# Design review: a nanobody against an AsmA-like protein

The target is an AsmA-like C-terminal domain-containing protein from Gammaproteobacteria.

Target sequence: MGKNLTIQSNYGRYKKPVSDTQIGKQFEGDLDLHEAQDIKLPKTLFVNGNLDLSGSHNVRLPKRLHVAGNLDMSDTMIEELPPRLRVDGDLSLFSTRIHALPKGIRLGAGLDLRASRIMKLPKGLVVPGDLELSGTLIESLPKNLSVGGDLYLGNSELTGLPANLKLGGGLDLSATPVKELPNGLKIGGWLNLVGTSIKCLPKGLSVGEWLDLRAVDIKKLPKDLQVGGDLYLAGTRIKRLPGNIRVGGDIEF

Starting nanobody: EVQLVESGGGLVQPGGSLTLSCAASGSISSFILMAWYRQAPGKKRELVAGITRRGSTYYMDSVKGRFTISRDNAKNSVYLQMNSLRAEDTAVYYCTAVEYIWGSGRVYFYWGQGTLVTVSS

Here is the predicted structure of the unmutated complex.
Amino acid sequence: MGKNLTIQSNYGRYKKPVSDTQIGKQFEGDLDLHEAQDIKLPKTLFVNGNLDLSGSHNVRLPKRLHVAGNLDMSDTMIEELPPRLRVDGDLSLFSTRIHALPKGIRLGAGLDLRASRIMKLPKGLVVPGDLELSGTLIESLPKNLSVGGDLYLGNSELTGLPANLKLGGGLDLSATPVKELPNGLKIGGWLNLVGTSIKCLPKGLSVGEWLDLRAVDIKKLPKDLQVGGDLYLAGTRIKRLPGNIRVGGDIEF
Amino acid sequence: EVQLVESGGGLVQPGGSLTLSCAASGSISSFILMAWYRQAPGKKRELVAGITRRGSTYYMDSVKGRFTISRDNAKNSVYLQMNSLRAEDTAVYYCTAVEYIWGSGRVYFYWGQGTLVTVSS
């Protein structure tokens, strides 16, 4: 089998073969390799722009990769990331075979892992933007996970939240097997609990925006519940609100 | 546009069985969950059973052990098998599908038109 890079033309969308030009240890500008075939990238690569590898096949990745913009690896058969990876923009691993992230990965914005094979995240992972884990096989989150934006775990296998979760936005736990939340949980954004196995909410729960409990078999709310926005209760077994709850928006029965 | 069409309702004697079906115009694998609700005359609509995209099921206490929810992605359908029916199970049964709205964290509930189940001798 040949080891040379070959880029297959795709319906008139042509790029020069990767091996011919422009892919040294440093590339200025956006590097568009979407749907390319048989790509051999250098062992150390800096892209001072976006790197698009989406839909590519048979890619040999660098050992050390720094992308100053967005890195799109979506719709690839890639199973392993570079051991030394830094992405200053968004990282898309949508529809990949990735099952793990490298220890010490550095991210500057969001991370999309939907339709990947991810099963766990490294301890102390920092995602400054949104973290997309919807539909993954994740059963737990690492200690000290930090997410600067929204955290999406809908339709995952998640069973509970980690200690010391740092979350800047909303939290989606919809359609997960989560049965309980930790006492004193405070979410600055919204909280989506639709279709979870929760039977009761924890003491001290505070949600800065909306809280959605539809399709949840719950009978009562904690007396100290705080919800900054709307509270969705339609179809629950809740008949009476505690006298001391605080709801800043509408309550939808 | 998502459309949900329920079928399989009807008149049945106490202790009898019915299977409700819900056919969706879109792929049911795209919804995070599907559920059955019911509304008896003069009562609020209540959750009966639900099934997540991954197949986890949940039921209201009064139907647990008697009703079974299932999904068949090849037939684009969700079913409610109702056994050992009682007079108190008489209601209009509604299928619902829940779609996630990216960027907001919100969900939409799509509703069928309902199918009547009457349990009487």
């Amino acid at each position: 089998m040949g080891k040379n890079l070959t880029i297959q033309s795709n319906y008139g969308r042509y790029k020069k073969p990767v091996s011919d030009t422009q892919i040294g240890k440093q590339f200025e500008g956006d590097l568009d390799l979407h749907e390319a075939q048989d790509i051999k990238l250098p062992k150390t690569l800096f892209v001072n722009g976006n790197l698009d590898l989406s839909g590519s096949h048979n890619v040999r990745l660098p050992k050390r990769l720094h992308v100053a913009g967005n890195l799109d690896m979506s719709d690839t058969m890639i199973e392993e990331l570079p051991p030394r990876l830094r992405v200053d923009g968004d990282l898309s691993l949508f529809s990949t075979r990735i099952h793990a992230l490298p220890k010490g990965i550095r991210l500057g914005a969001g991370l999309d892992l939907r339709a990947s094979r991810i099963m766990k995240l490294p301890k102390g992972l920092v995602v400054p933007g949104d973290l997309e884990l919807s539909g993954t096989l994740i059963e737990s989150l690492p200690k000290n996970l930090s997410v600067g934006g929204d955290l999406y775990l809908g339709n995952s296998e998640l069973t509970g939240l980690p200690a010391n979760l740092k979350l800047g936005g909303g939290l989606d736990l919809s359609a997960t097997p989560v049965k309980e939340l930790p006492n004193g949980l405070k979410i600055g954004g919204w909280l989506n609990l639709v279709g979870t196995s929760i039977k009761c909410l924890p003491k001290g729960l505070s949600v800065g925006e909306w809280l959605d409990l539809r399709a949840v078999d719950i009978k009562k709310l904690p007396k100290d519940l705080q919800v900054g926005g709307d509270l969705y209760l339609a179809g629950t077994r809740i008949k009476r609100l505690p006298g001391n709850i605080r709801v800043g928006g509408d309550i939808e029965f | 546009e998502v459309q949900l069409v329920e079928s399989g309702g009807g008149l049945v004697q106490p202790g009898g069985s019915l299977t409700l079906s819900c056919a969706a115009s879109g792929s049911i694998s795209s919804f995070i969950l599907m559920a059955w609700y019911r509304q008896a005359p003069g009562k609020k609509r209540e959750l009966v059973a639900g099934i997540t995209r991954r197949g986890s099921t949940y039921y209201m206490d009064s139907v647990k052990g008697r009703f079974t929810i299932s999904r068949d992605n090849a037939k684009n359908s969700v079913y409610l098998q109702m056994n050992s029916l009682r007079a108190e199970d008489t209601a209009v049964y509604y299928c619902t599908a829940v779609e996630y709205i990216w960027g907001s964290g919100r969900v939409y509930f799509y509703w069928g038109q309902g199918t009547l189940v009457t349990v009487s001798s």

Every structure and binding outcome here is computed, not measured.

## 1. F109→Q

In the starting nanobody, the first parent, F109 of the CDR3 loop rests against target residues V194 and R214. The edit to glutamine is predicted to hurt binding badly. No reliable bound structure emerges, probably because a polar amide cannot replace the ring's broad contact with the valine and arginine. The parent stays.

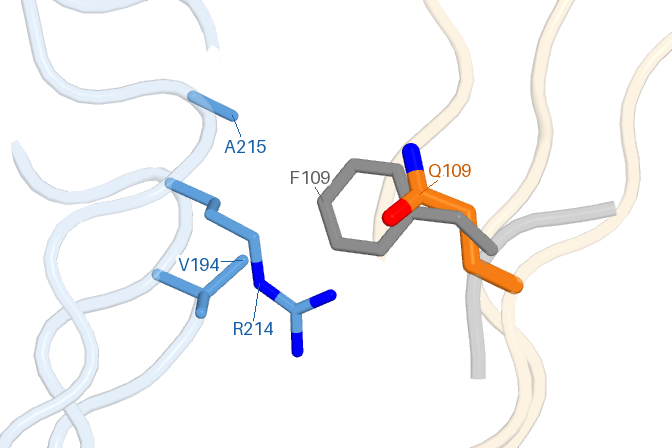
F109→Q laid onto the parent's pose, with the old side chain gray, the new one orange and target residues V194, R214 and A215 blue. In every panel, a dashed line is a polar contact in that particular model; the text counts only contacts that most of the models share.

## 2. V98→I

The binder's V98, in CDR3, only grazes target V194. For the isoleucine variant, predicted binding strength shrinks, and the nanobody's placement becomes uncertain. There may be no room for an extra carbon, though so light a contact explains little. V98 stays.

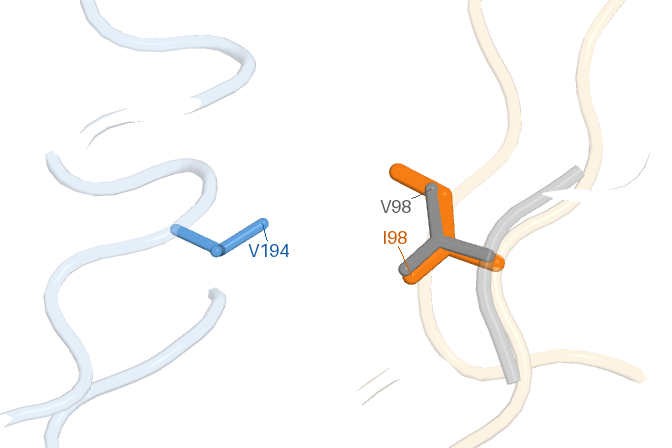
V98→I beside target V194.

## 3. L33→A

L33, in CDR1, lightly touches target V194, G195 and A215. Introduce alanine and the result is a steep decline in modelled binding, with no convincing pose. Leucine may fill space or support the binding loops in ways its faint contacts do not show. The edit is dropped.

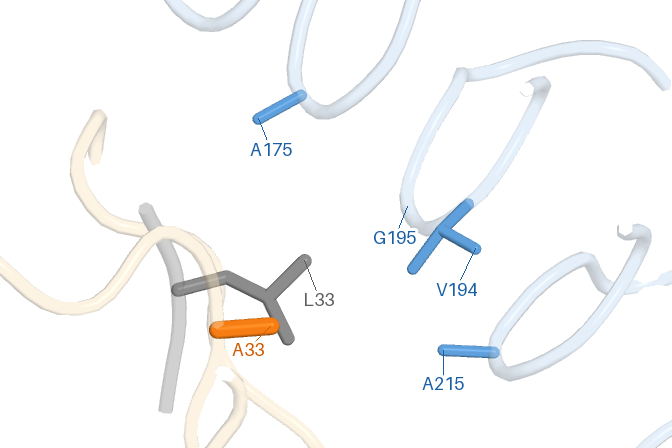
L33→A near target A175, V194, G195 and A215.

## 4. S56→T

S56, in CDR2, makes no consistent contact with the target. The threonine variant is predicted to associate more readily than the parent. T56 just reaches target S197, so its added methyl group may supply a little packing or steady the loop. This design becomes the parent.

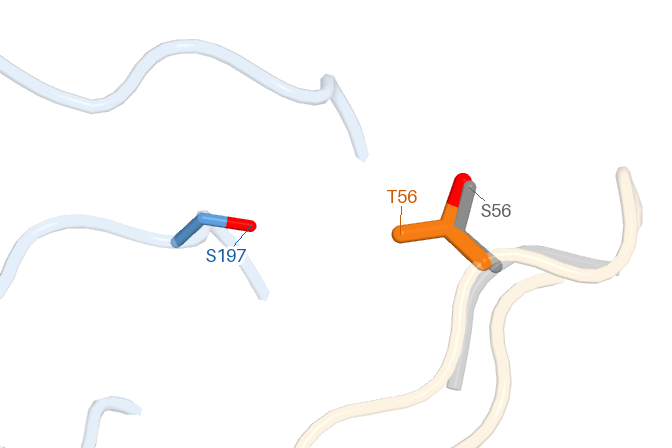
S56→T beside target S197.

## 5. R54→G

R54, in CDR2, hydrogen-bonds to the target backbone at G135, T136 and N155. It also lies against target N155 and E157, forming a salt bridge with the latter. The computed effect of glycine on binding is strongly unfavorable. The complex is no longer well defined, likely because all those interactions need the side chain. R54 stays.

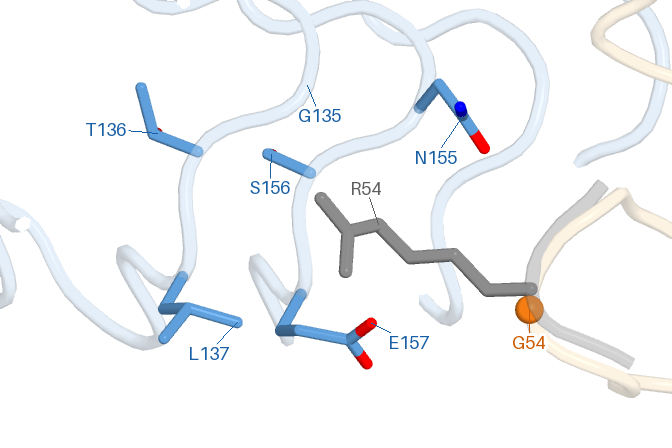
R54→G among target G135, T136, N155 and E157.

## 6. R54→Q

This design puts glutamine in place of the same arginine, which links the target backbone and E157. The edit is expected to hurt binding severely. Q54 still lies against target N155 and E157 and bonds to the N155 backbone, but the salt bridge and the bonds to G135 and T136 are gone. Together with the glycine result, this suggests that the site needs arginine's reach, charge and multiple hydrogen-bond donors. The parent is unchanged.

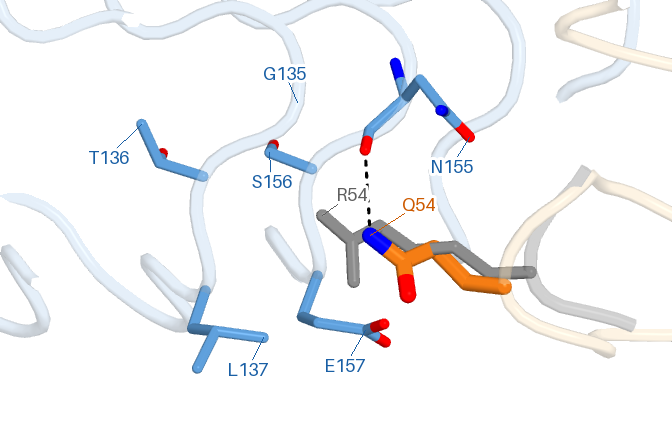
R54→Q among target G135, T136, N155 and E157.

## 7. S104→Y

S104, in CDR3, skims target Y152, W190 and W210. For the tyrosine variant, predicted binding strength holds about level. Y104 brushes the same residues plus target D150, so the ring apparently finds no close fit despite its aromatic neighbors. The edit is not carried forward.

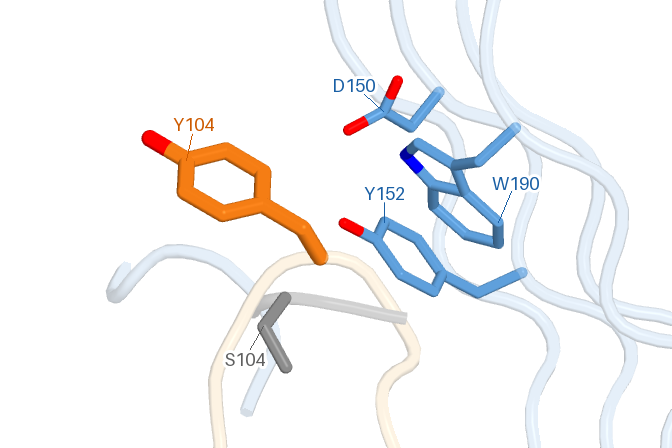
S104→Y near target D150, Y152 and W190.

## 8. I32→T

I32, in CDR1, sits against target A175. Introduce threonine and predicted binding falls sharply, leaving no dependable pose. Threonine is also branched, but it is smaller and polar, which probably suits the alanine's nonpolar surface poorly. I32 stays.

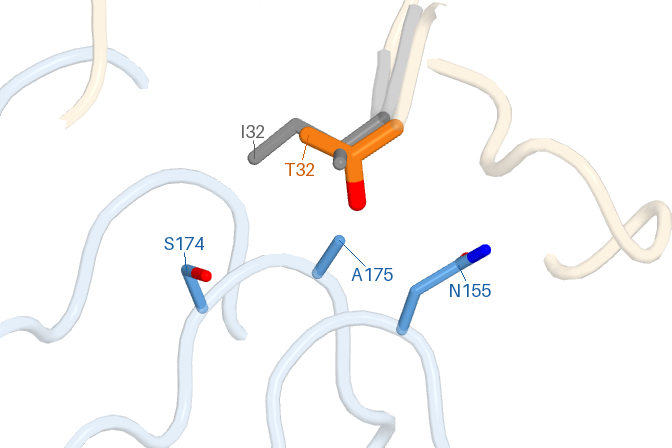
I32→T near target N155, S174 and A175.

## 9. Y58→I

Y58, in CDR2, covers target G195 and hydrogen-bonds to the backbone of target A215. The isoleucine variant is predicted to associate far more readily than the parent. I58 keeps the G195 contact and gives up the hydrogen bond. A compact hydrophobic side chain may fit better against the backbone that glycine leaves exposed, although the contacts alone do not explain so large a gain. This design, which also carries T56, becomes the parent.

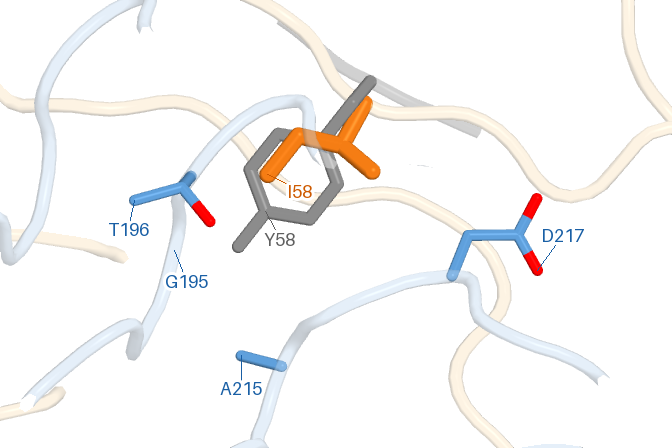
Y58→I near target G195, T196, A215 and D217.

## 10. Y100→S

Y100, in CDR3, leans on target Y152 and D172 and hydrogen-bonds to that aspartate. The computed effect of serine on binding is favorable. S100 has no lasting contact with the target, so no new interaction accounts for the gain. Removing the bulky ring perhaps lets the loop settle more comfortably. S100 joins T56 and I58 in the new parent.

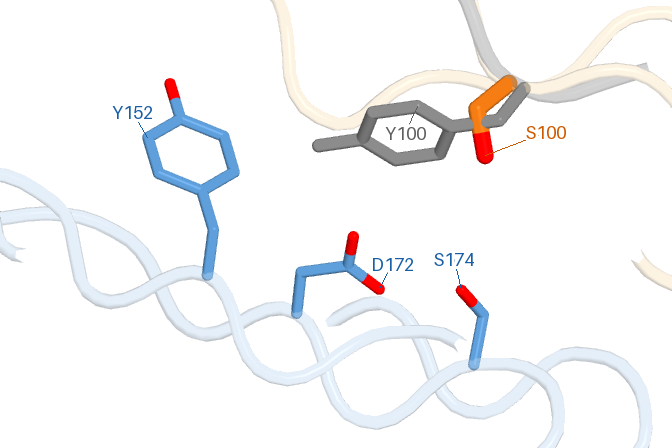
Y100→S near target Y152, D172 and S174.

## 11. G105→L

The backbone of G105, in CDR3, hydrogen-bonds to target N192. The edit to leucine is predicted to do great harm to binding, and no trustworthy complex results. The loop may need a conformation that glycine readily adopts, or it may lack room for a side chain. G105 stays.

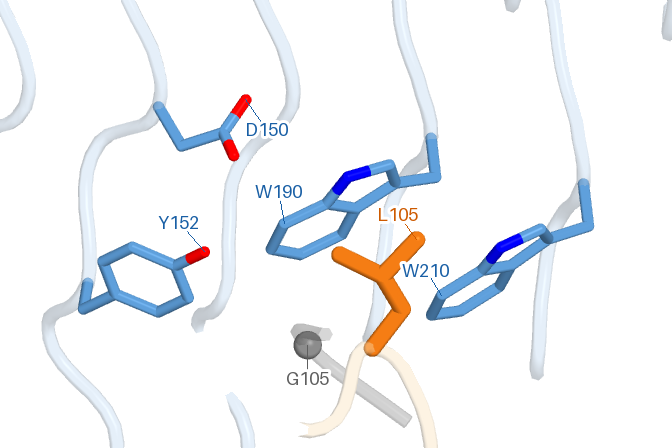
G105→L near target D150, Y152, W190 and W210.

## 12. V107→N

V107, in CDR3, presses against target V194. For the asparagine variant, the modelled strength of binding persists at about the parent's level. N107 hydrogen-bonds to target N192, which plausibly offsets the lost nonpolar contact. The parent keeps valine.

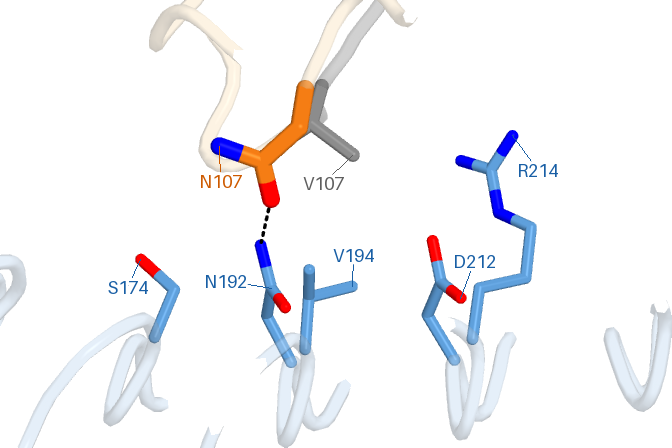
V107→N near target S174, N192, V194, D212 and R214.

## 13. I32→L

In the current parent, I32 of CDR1 contacts target N155 and A175. Introduce leucine and there is no real shift in predicted binding. L32 rests on target S174 and A175, while the binder's F109 loses its packing against target V194. Set beside the threonine result, this suggests that nonpolar bulk matters more at position 32 than exact shape. I32 is retained.

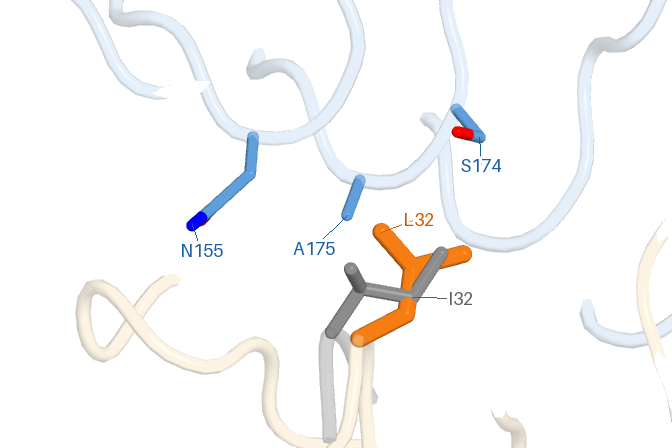
I32→L near target N155, S174 and A175.

## 14. F109→H

The parent's F109 lies against target V194 and R214. The histidine variant is expected to associate far less readily than the parent, and it cannot be placed with confidence. Histidine is aromatic but smaller and more polar, so a ring alone seems insufficient. The edit is dropped.

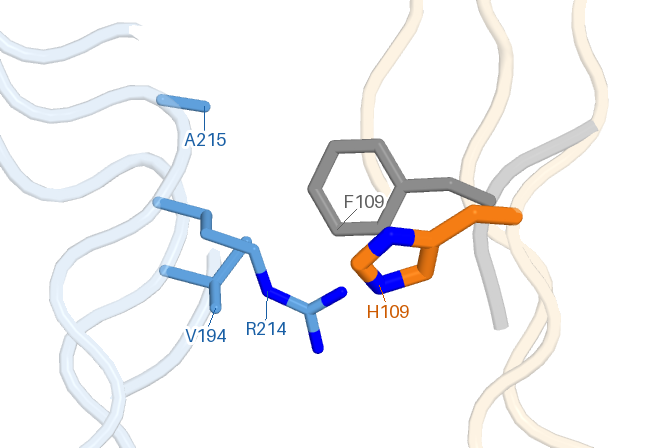
F109→H laid onto the parent's pose, with target V194, R214 and A215.

## 15. V107→E

Here glutamate replaces the binder's V107, which sits on target V194. The computed effect on binding is strongly unfavorable. E107 keeps that contact and hydrogen-bonds to target S174 and N192. In the binder's framework, Y37 gains packing against target A215, and D61 gains a backbone hydrogen bond with target D217.

However, the new carboxylate lies close to target D172 and D212. Since neutral asparagine is tolerated here, charge repulsion probably outweighs the added contacts. V107 stays.

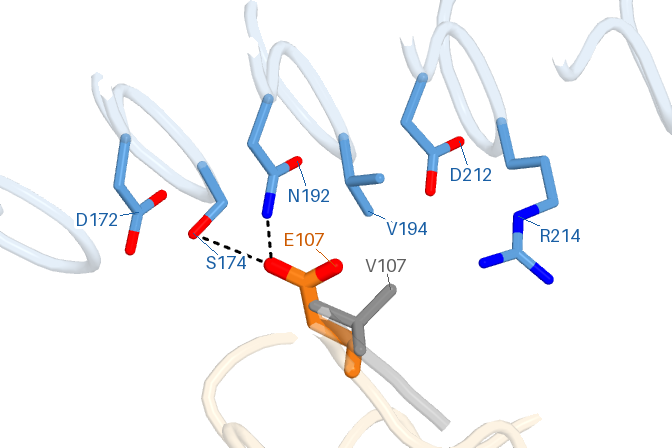
V107→E near target D172, S174, N192, V194 and D212.

## 16. F109→E

This design swaps the binder's F109, packed against target V194 and R214, for glutamate. The edit is predicted to hurt binding greatly, and no credible pose remains. Glutamate could in principle pair with the arginine, but as with glutamine and histidine, the loss of a large hydrophobic surface appears to dominate. The parent stays.

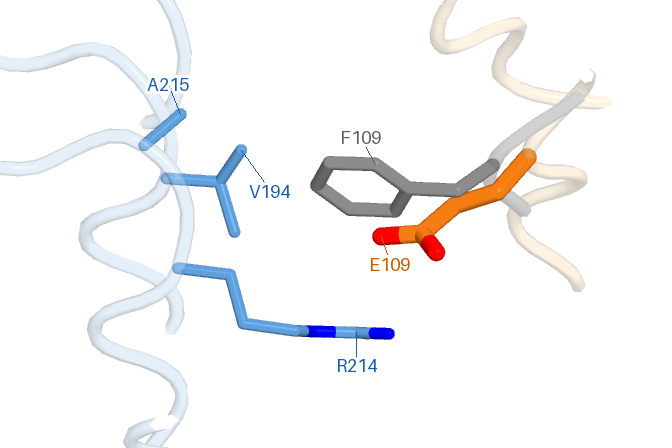
F109→E laid onto the parent's pose, with target V194, R214 and A215.

## The best design and what the target wants

The best design is S56→T/Y58→I/Y100→S. Its interface is modelled with confidence, and it is predicted to bind far better than the starting nanobody.

Final sequence: EVQLVESGGGLVQPGGSLTLSCAASGSISSFILMAWYRQAPGKKRELVAGITRRGTTIYMDSVKGRFTISRDNAKNSVYLQMNSLRAEDTAVYYCTAVESIWGSGRVYFYWGQGTLVTVSS

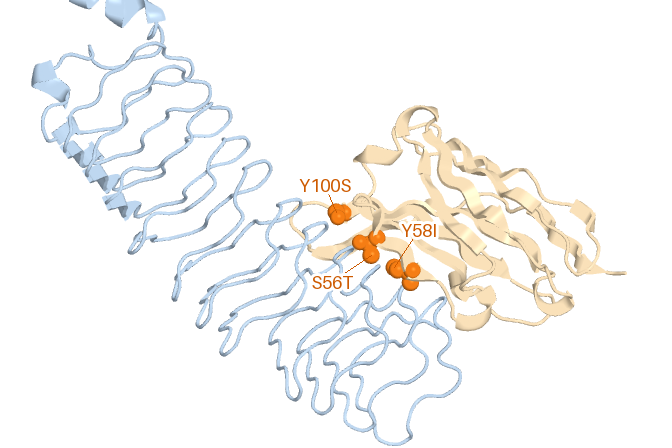
The final complex, with the target pale blue, the binder pale orange and the side chains of S56→T/Y58→I/Y100→S as orange spheres.

The predictions favor a binder that combines a charged anchor with hydrophobic packing. Arginine at binder position 54 engages target E157 and the nearby backbone. Phenylalanine at 109 covers target V194 and R214, and isoleucine or leucine at 32 covers target A175. The binder also does best with G105, which bonds to target N192, and with L33 and V98, although each is compared with only one alternative.

Other modelled contacts are untested by any edit. They include binder W102 with target R114, binder R106 with target W210 and Y232, framework Y37 and L47 with target A215 and G235, and framework D61 with target K219 and R237.

Around the anchors, the predictions favor threonine at binder position 56, and isoleucine at 58 and serine at 100 over tyrosine. Position 104 accepts serine or tyrosine, and 107 accepts valine or asparagine. They argue against shortening R54, putting polar residues at 32 or 109, adding bulk at 105, and bringing a negative charge near target D172 and D212, even when it adds hydrogen bonds.